# Reshaping a nanobody against the Z-binding domain of an RNA deaminase

We start with a nanobody whose three binding loops lie along a helix of its target, the Z-binding domain of human double-stranded RNA-specific adenosine deaminase. Every structure and binding effect here is a model's prediction, and none should be taken as an experimental result.

The target: FLDMAEIKEKICDYLFNVSDSSALNLAKNIGLTKARDINAVLIDMERQGDVYRQGTTPPIWHLTD

The starting nanobody: QVQLVESGGGLVQPGGSLRLSCAASGRTAIIIRFFPLAWFRQAPGQGLEAVATIEGYSGETYYADSVKGRFTISRDNSKNTLYLQMNSLRAEDTAVYYCAAFSYYTPDAAYWGQGTLVTVSS

The predicted pose of the binder on its target:
Amino acid sequence: FLDMAEIKEKICDYLFNVSDSSALNLAKNIGLTKARDINAVLIDMERQGDVYRQGTTPPIWHLTD
Amino acid sequence: QVQLVESGGGLVQPGGSLRLSCAASGRTAIIIRFFPLAWFRQAPGQGLEAVATIEGYSGETYYADSVKGRFTISRDNSKNTLYLQMNSLRAEDTAVYYCAAFSYYTPDAAYWGQGTLVTVSS
Repeated sequence: FLDMAEIKEKICDYLFNVSDSSALNLAKNIGLTKARDINAVLIDMERQGDVYRQGTTPPIWHLTD
Repeated sequence: QVQLVESGGGLVQPGGSLRLSCAASGRTAIIIRFFPLAWFRQAPGQGLEAVATIEGYSGETYYADSVKGRFTISRDNSKNTLYLQMNSLRAEDTAVYYCAAFSYYTPDAAYWGQGTLVTVSS
């Protein structure tokens, strides 16, 4: 069981310091085994206004300024 | 570059209170909003001591035993500002106070401010 708050922190750290990213690439870099798990977290962060996505093949996630 | 700026330091008598602030501007304000943050302090001739930490999303806080019950760390996301409320100050609290934001992608595992001096003296 992964702590959602820890996953969000790792996403923010990666997106700020490394690059905007697909969900798959984020999952690989922050140590999640399934992209499906990270998508739920990203969608929750998007609902809160913390991130946004661009494109569809694949969507690229960005921190909201 | 990331730049954290502390403020609110000064001279205060024992038993007094101060509130320290840590802010960033522009894109670096994201760090105050989302990252795990901490206050550290360093007295002259001493090493760094972690004073208080606050988790990014959970908001959980942790305190050094020496300050527990007297200091409160908090984050105001509407102002992109980290605070340290310091009550019941003692001479031993005299130090330069630094805010820090933890990251896996920095050489020191943190971004650091430049510090603000707190002097507790009668």

Numbering runs sequentially along each chain, without an antibody scheme. The binder's CDR1 gathers I30, I31 and F35 around target F16, and sets F34 against target C12 and D50. CDR2 lays Y57 along the helix and puts E55 near target E9. CDR3 hydrogen-bonds to target D13 and N17.

Each mutant is built on, and compared with, the best sequence so far, which we call the working design. Swaps are always in the binder.

## 1. F34Y

The single swap F34Y is predicted to bind worse. The original phenylalanine rests against target C12 and D50, and tyrosine adds a hydroxyl that needs room and a hydrogen-bond partner. It may lack those in this setting, but the mutant has no reliable pose to tell us.

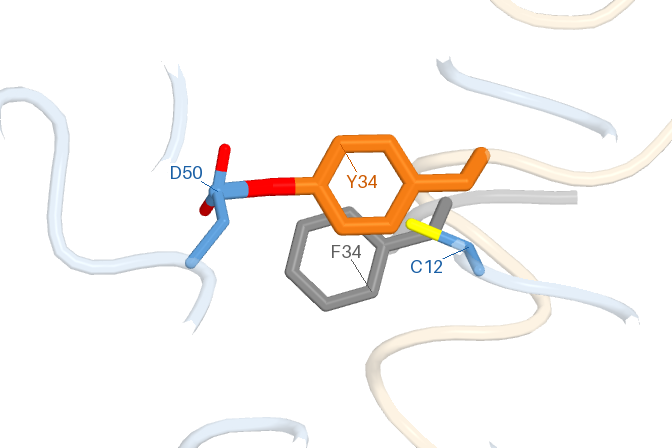
F34Y beside target C12 and D50, with the old side chain gray, the new one orange and target residues blue. Each close-up shows one of several predicted models, with close polar atoms joined by dashes; some don't hold up in repeat predictions, and the text doesn't count them.

## 2. R33K+F34Y+F35H

With R33K+F34Y+F35H, the predicted effect is negative. In the starting CDR1, R33 only grazes target T64 and D65, while F35 leans on target D13 and F16. A more polar histidine could weaken that packing, but the mutant cannot be placed confidently, and F34Y is already unfavorable alone.

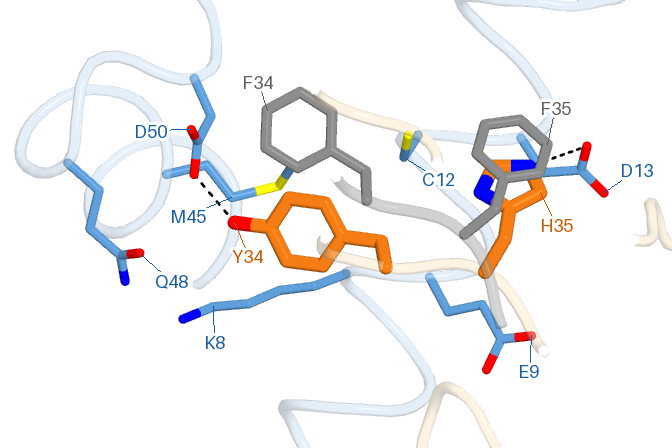
F34Y and F35H among target residues including E9, C12, D13 and D50.

## 3. F34Y+E55S+Y105S

F34Y+E55S+Y105S underperforms badly in silico. E55S removes a negative charge near target E9, which ought to ease repulsion, but Y105S removes a CDR3 ring spanning target D13, Y14, N17 and V18. Lost packing, together with F34Y, may outweigh the relief, though no trustworthy pose confirms this.

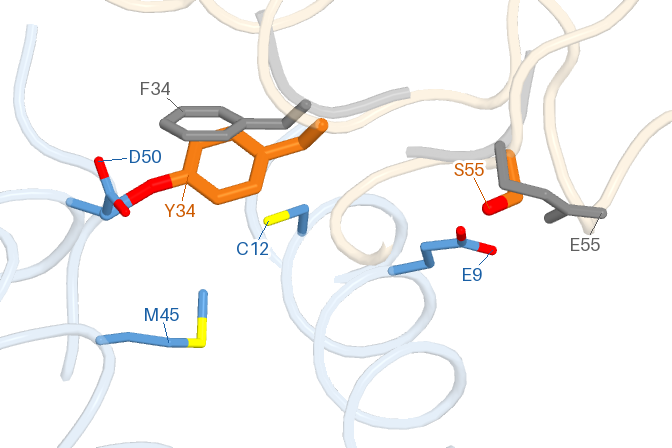
F34Y and E55S with target E9, C12, M45 and D50.

## 4. I31V+G56S

I31V+G56S is predicted to bind better and becomes the working design. Valine keeps isoleucine's contact with target F16, which binder T28 now touches too. In CDR2, serine preserves glycine's backbone hydrogen bond to target E9 and adds a side-chain bond and packing there. A hydroxyl suits a carboxylate, so this is a plausible source of the gain, but we cannot separate the swaps.

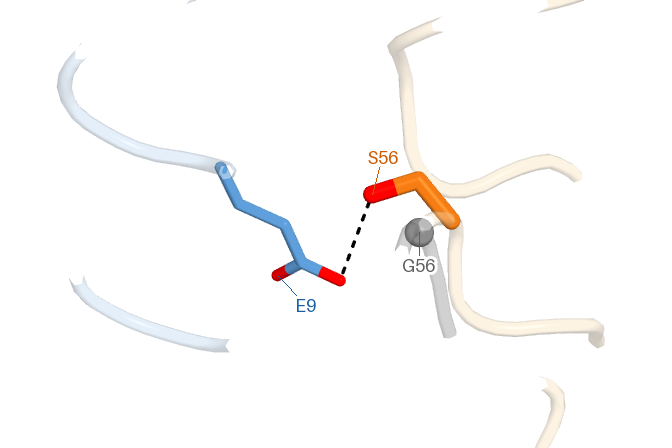
G56S next to target E9.

## 5. R33K+F34Y+F35H

On this background, R33K+F34Y+F35H has a strongly negative predicted effect. The working design's R33 now forms a salt bridge with target D50, and its F34 also reaches target L63. With F35 still against target D13 and F16, this stretch may have more to lose, although the mutant's placement is uncertain.

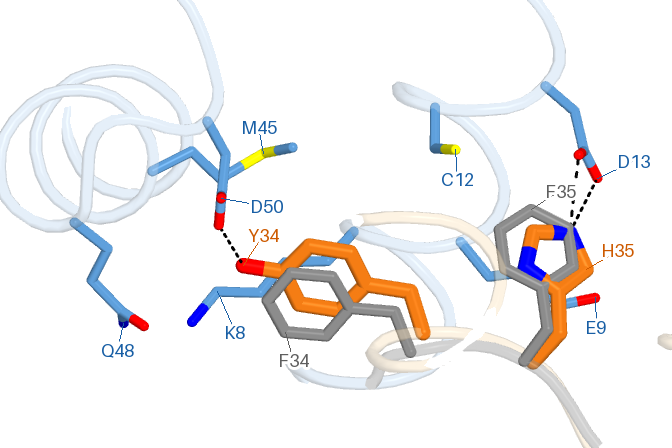
F34Y and F35H with target residues including C12, D13 and D50, the old binder overlaid on the new pose.

## 6. S103Y

S103Y is predicted to bind far worse. This small CDR3 serine hydrogen-bonds to target D13 and N17. Tyrosine also has a hydroxyl, but holds it much farther out on a bulky ring. No dependable pose emerges, so crowding and lost hydrogen bonds are our inference.

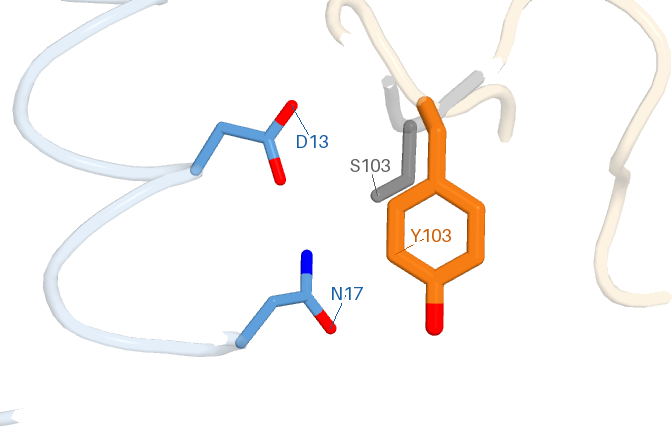
S103Y beside target D13 and N17.

## 7. V31I+F34Y

The pair V31I+F34Y underperforms in silico. The restored isoleucine still touches target F16, and Y34 keeps the ring's packing while hydrogen-bonding to the target backbone at D50 and T64. Elsewhere, binder Y104 gains contact with target E9 and D13, but binder Y105 lets go of target N17 and V18. The contacts don't clearly explain the loss, and they remind us that extra hydrogen bonds guarantee nothing.

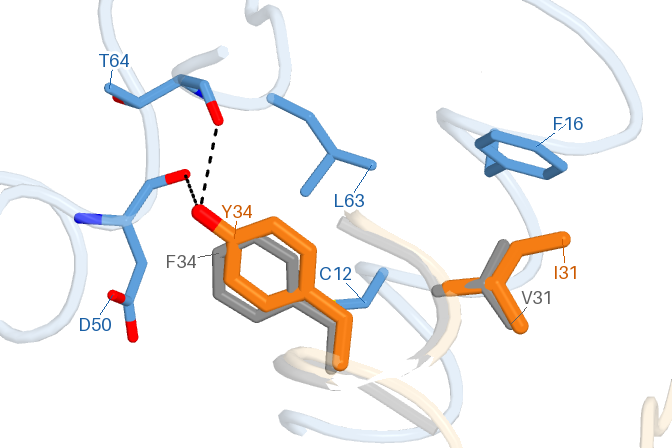
F34Y and V31I with target C12, F16, D50, L63 and T64.

## 8. R33K+F35H

R33K+F35H is predicted to bind far worse, even without F34Y. Lysine keeps the salt bridge to target D50. Histidine, however, leaves target F16, touching target E9 and hydrogen-bonding to D13 instead. The pose shifts, and although binder R27 gains contacts, I30 loses target F16 and F34 loses target L63. A loosened hydrophobic cluster seems a likely cost.

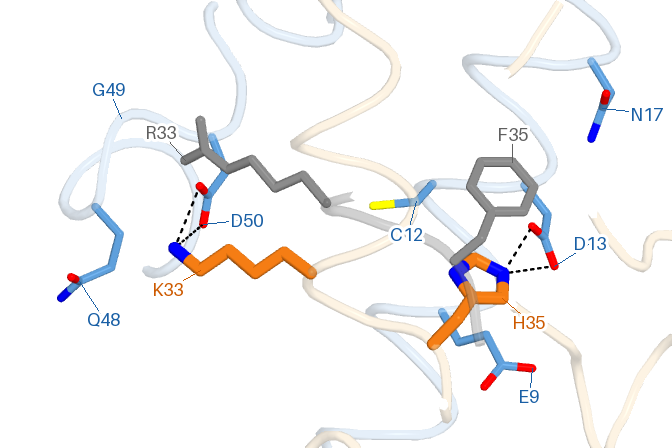
F35H and R33K among target residues including E9, D13, N17 and D50.

## 9. T28F+I30W+Y111Q

For T28F+I30W+Y111Q, the predicted effect is sharply negative. Binder T28 and I30 both sit against target F16, where large aromatic rings may not fit. In CDR3, glutamine may miss the hydrogen bond Y111 makes to target N17. Without a credible pose, both explanations stay open.

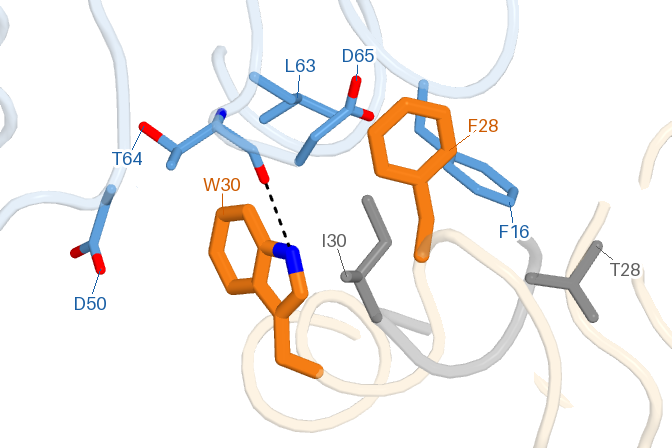
I30W and T28F with target F16, D50, L63, T64 and D65.

## 10. R33K+Y105S

R33K+Y105S underperforms by a wide margin in silico. Lysine retains the charge that pairs with target D50, but serine cannot cover the surface Y105 occupies across target D13, Y14, N17 and V18. This working design may depend on that ring, though the swaps come together and the mutant's binding mode is unresolved.

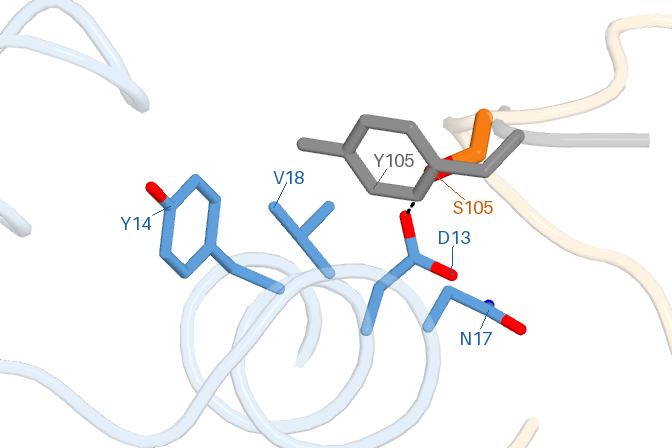
Y105S with target D13, Y14, N17 and V18.

## 11. Y104K+Y105H+Y111L

Next, Y104K+Y105H+Y111L is predicted to bind much worse. Among these CDR3 tyrosines, Y104 has a backbone hydrogen bond to target D13, Y105 covers the neighboring helix surface, and Y111 bonds to target N17, as leucine's side chain cannot. Replacing them together probably strips too much support, but the new contacts cannot be read reliably.

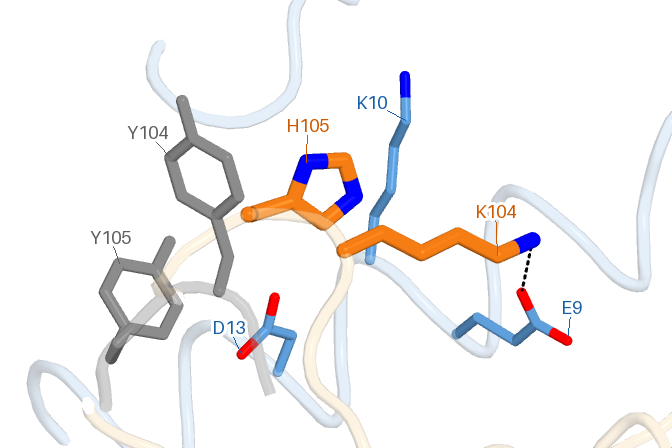
Y105H and Y104K with target E9, K10 and D13, the old binder overlaid on the new pose.

## 12. E55R

E55R outperforms the working design in silico, and we carry it forward. Glutamate held a negative charge near target E9, whereas arginine lies against that residue and forms a salt bridge. As a lone swap it earns the credit, most likely by turning repulsion into attraction. The binder's CDR3 also adjusts: Y104 gains contacts with target E6 and E9, while S103 and Y105 release target N17.

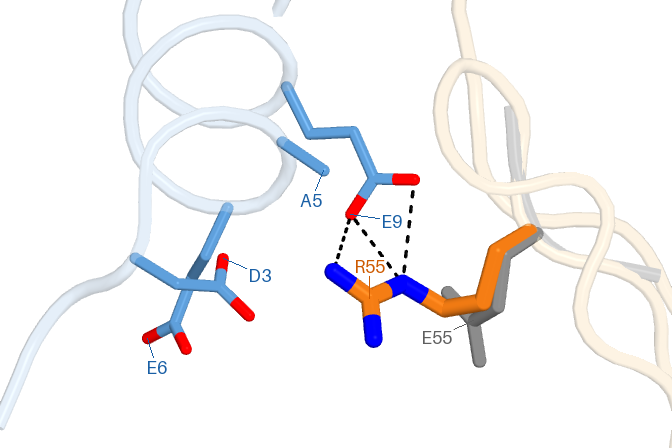
E55R with target D3, A5, E6 and E9.

## 13. R33K+Y105S

This time, R33K+Y105S leaves predicted binding about unchanged, so the working design stands. Lysine maintains the salt bridge to target D50. Binder Y105 by now rests only on target D13, and serine replaces that contact with backbone and side-chain hydrogen bonds. Only E55R separates this from mutant 10, suggesting that the rearranged interface depends less on the ring.

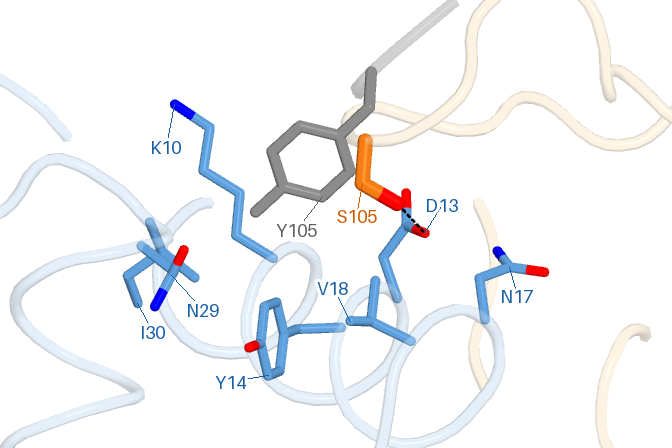
Y105S among target residues including D13, Y14, N17 and V18.

## 14. R33K+F35H+F102L

The predicted effect of R33K+F35H+F102L is negative. The salt bridge to target D50 survives, and binder position 102 only brushes target D13 either way. H35 keeps target F16 and bonds to N17, but gives up phenylalanine's packing against D13. With other contacts both gained and lost, the cause is unclear, though histidine here again accompanies a loss.

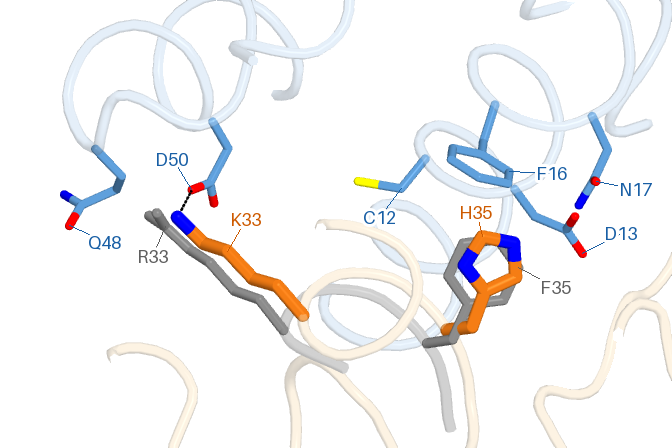
F35H and R33K with target residues including D13, F16, N17 and D50.

## 15. F34Y+Y105S+D108T

F34Y+Y105S+D108T is predicted to bind better, and all three swaps enter the working design. Y34 stays against target C12, D50 and L63, adding hydrogen bonds to the target backbone at D50 and T64. S105 bonds to target D13. Binder position 108 has no lasting target contact before or after, and R33 loses its salt bridge.

The new hydrogen bonds may supply the gain, but Y34 makes the same ones in mutant 7, which underperforms. Context seems to matter, and no single swap can claim this result.

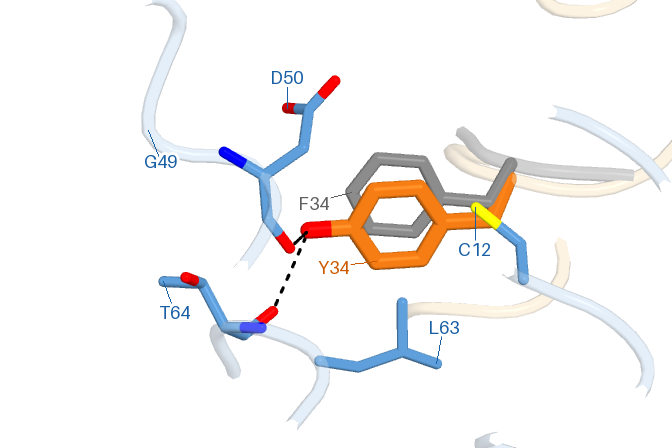
F34Y with target C12, G49, D50, L63 and T64.

## 16. Y57S+P107G

Y57S+P107G underperforms heavily in silico. Binder Y57 lies across target A5, K8, C12 and D50 and hydrogen-bonds to D50, a reach serine cannot match. P107 makes no persistent target contact, but glycine could loosen CDR3. Either might contribute, and the pose is too uncertain to decide.

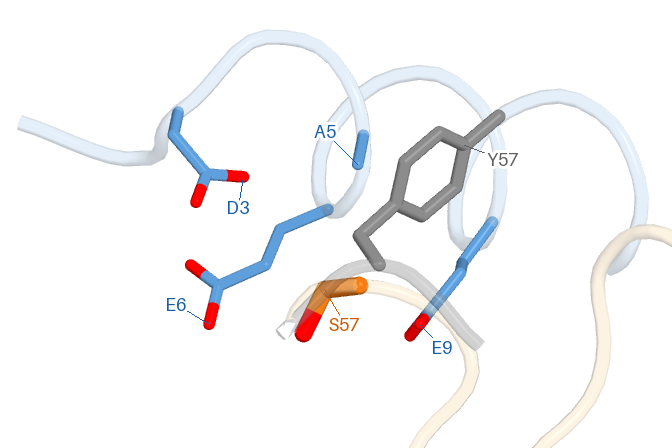
Y57S with target D3, A5, E6 and E9, the old binder overlaid on the new pose.

## 17. R55K+S58F+Y111N

R55K+S58F+Y111N is predicted to bind far worse. Lysine keeps the positive charge but scarcely reaches target E9, so the salt bridge disappears. The short N111 loses the bond to target N17, and F58, like serine before it, only skims target A5. Binder I30 also slips off target F16. Losing polar anchors in both CDR2 and CDR3 plausibly explains the drop.

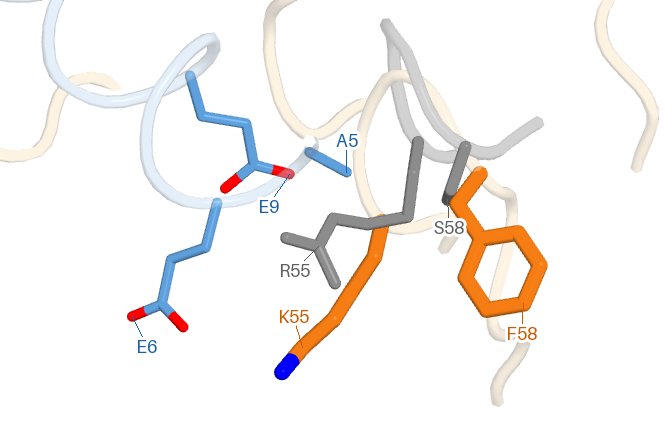
R55K and S58F with target A5, E6 and E9.

## The final design

The best design overall is mutant 15, which carries I31V+F34Y+E55R+G56S+Y105S+D108T. It is predicted to bind far better than the start, with moderate confidence in its modelled interface.

Its sequence: QVQLVESGGGLVQPGGSLRLSCAASGRTAIVIRYFPLAWFRQAPGQGLEAVATIRSYSGETYYADSVKGRFTISRDNSKNTLYLQMNSLRAEDTAVYYCAAFSYSTPTAAYWGQGTLVTVSS

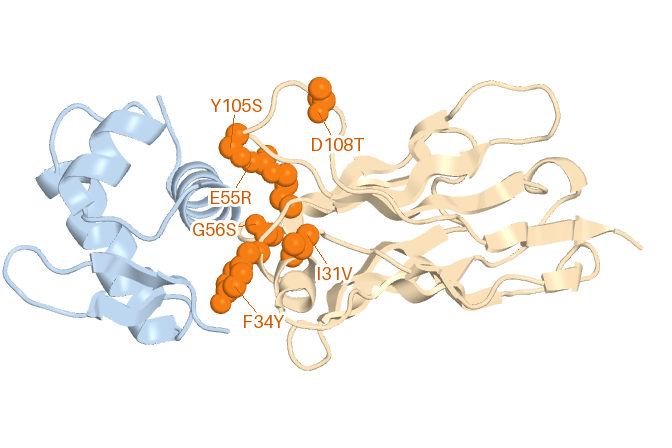
The final complex, with the target pale blue, the binder pale orange and side chains that differ from the start as orange spheres.

## What this target wants

First, the predictions favor complementing the target's acidic helix. Target E9 pairs with arginine at binder position 55, the only gain isolated to one swap, and accepts hydrogen bonds from binder S56 and Y104. Target D13 suits a small donor at binder position 103. Serine also works at 105, but only in the designs carrying R55.

Second, they favor hydrophobic cover for target F16 from binder V2, I30, V31 and F35. They also favor keeping binder Y57 stretched between the helix and target D50, and Y111 reaching target N17. Binder position 34 suits an aromatic ring against target C12, D50 and L63, with tyrosine coming out ahead only alongside R55, S105 and T108.

Finally, the predictions argue against a negative charge facing target E9 and against bulk at binder position 103. Less directly, since these swaps come in groups, they disfavor large rings at 28 and 30, histidine at 35, lysine at 55, and shorter side chains at 57 and 111.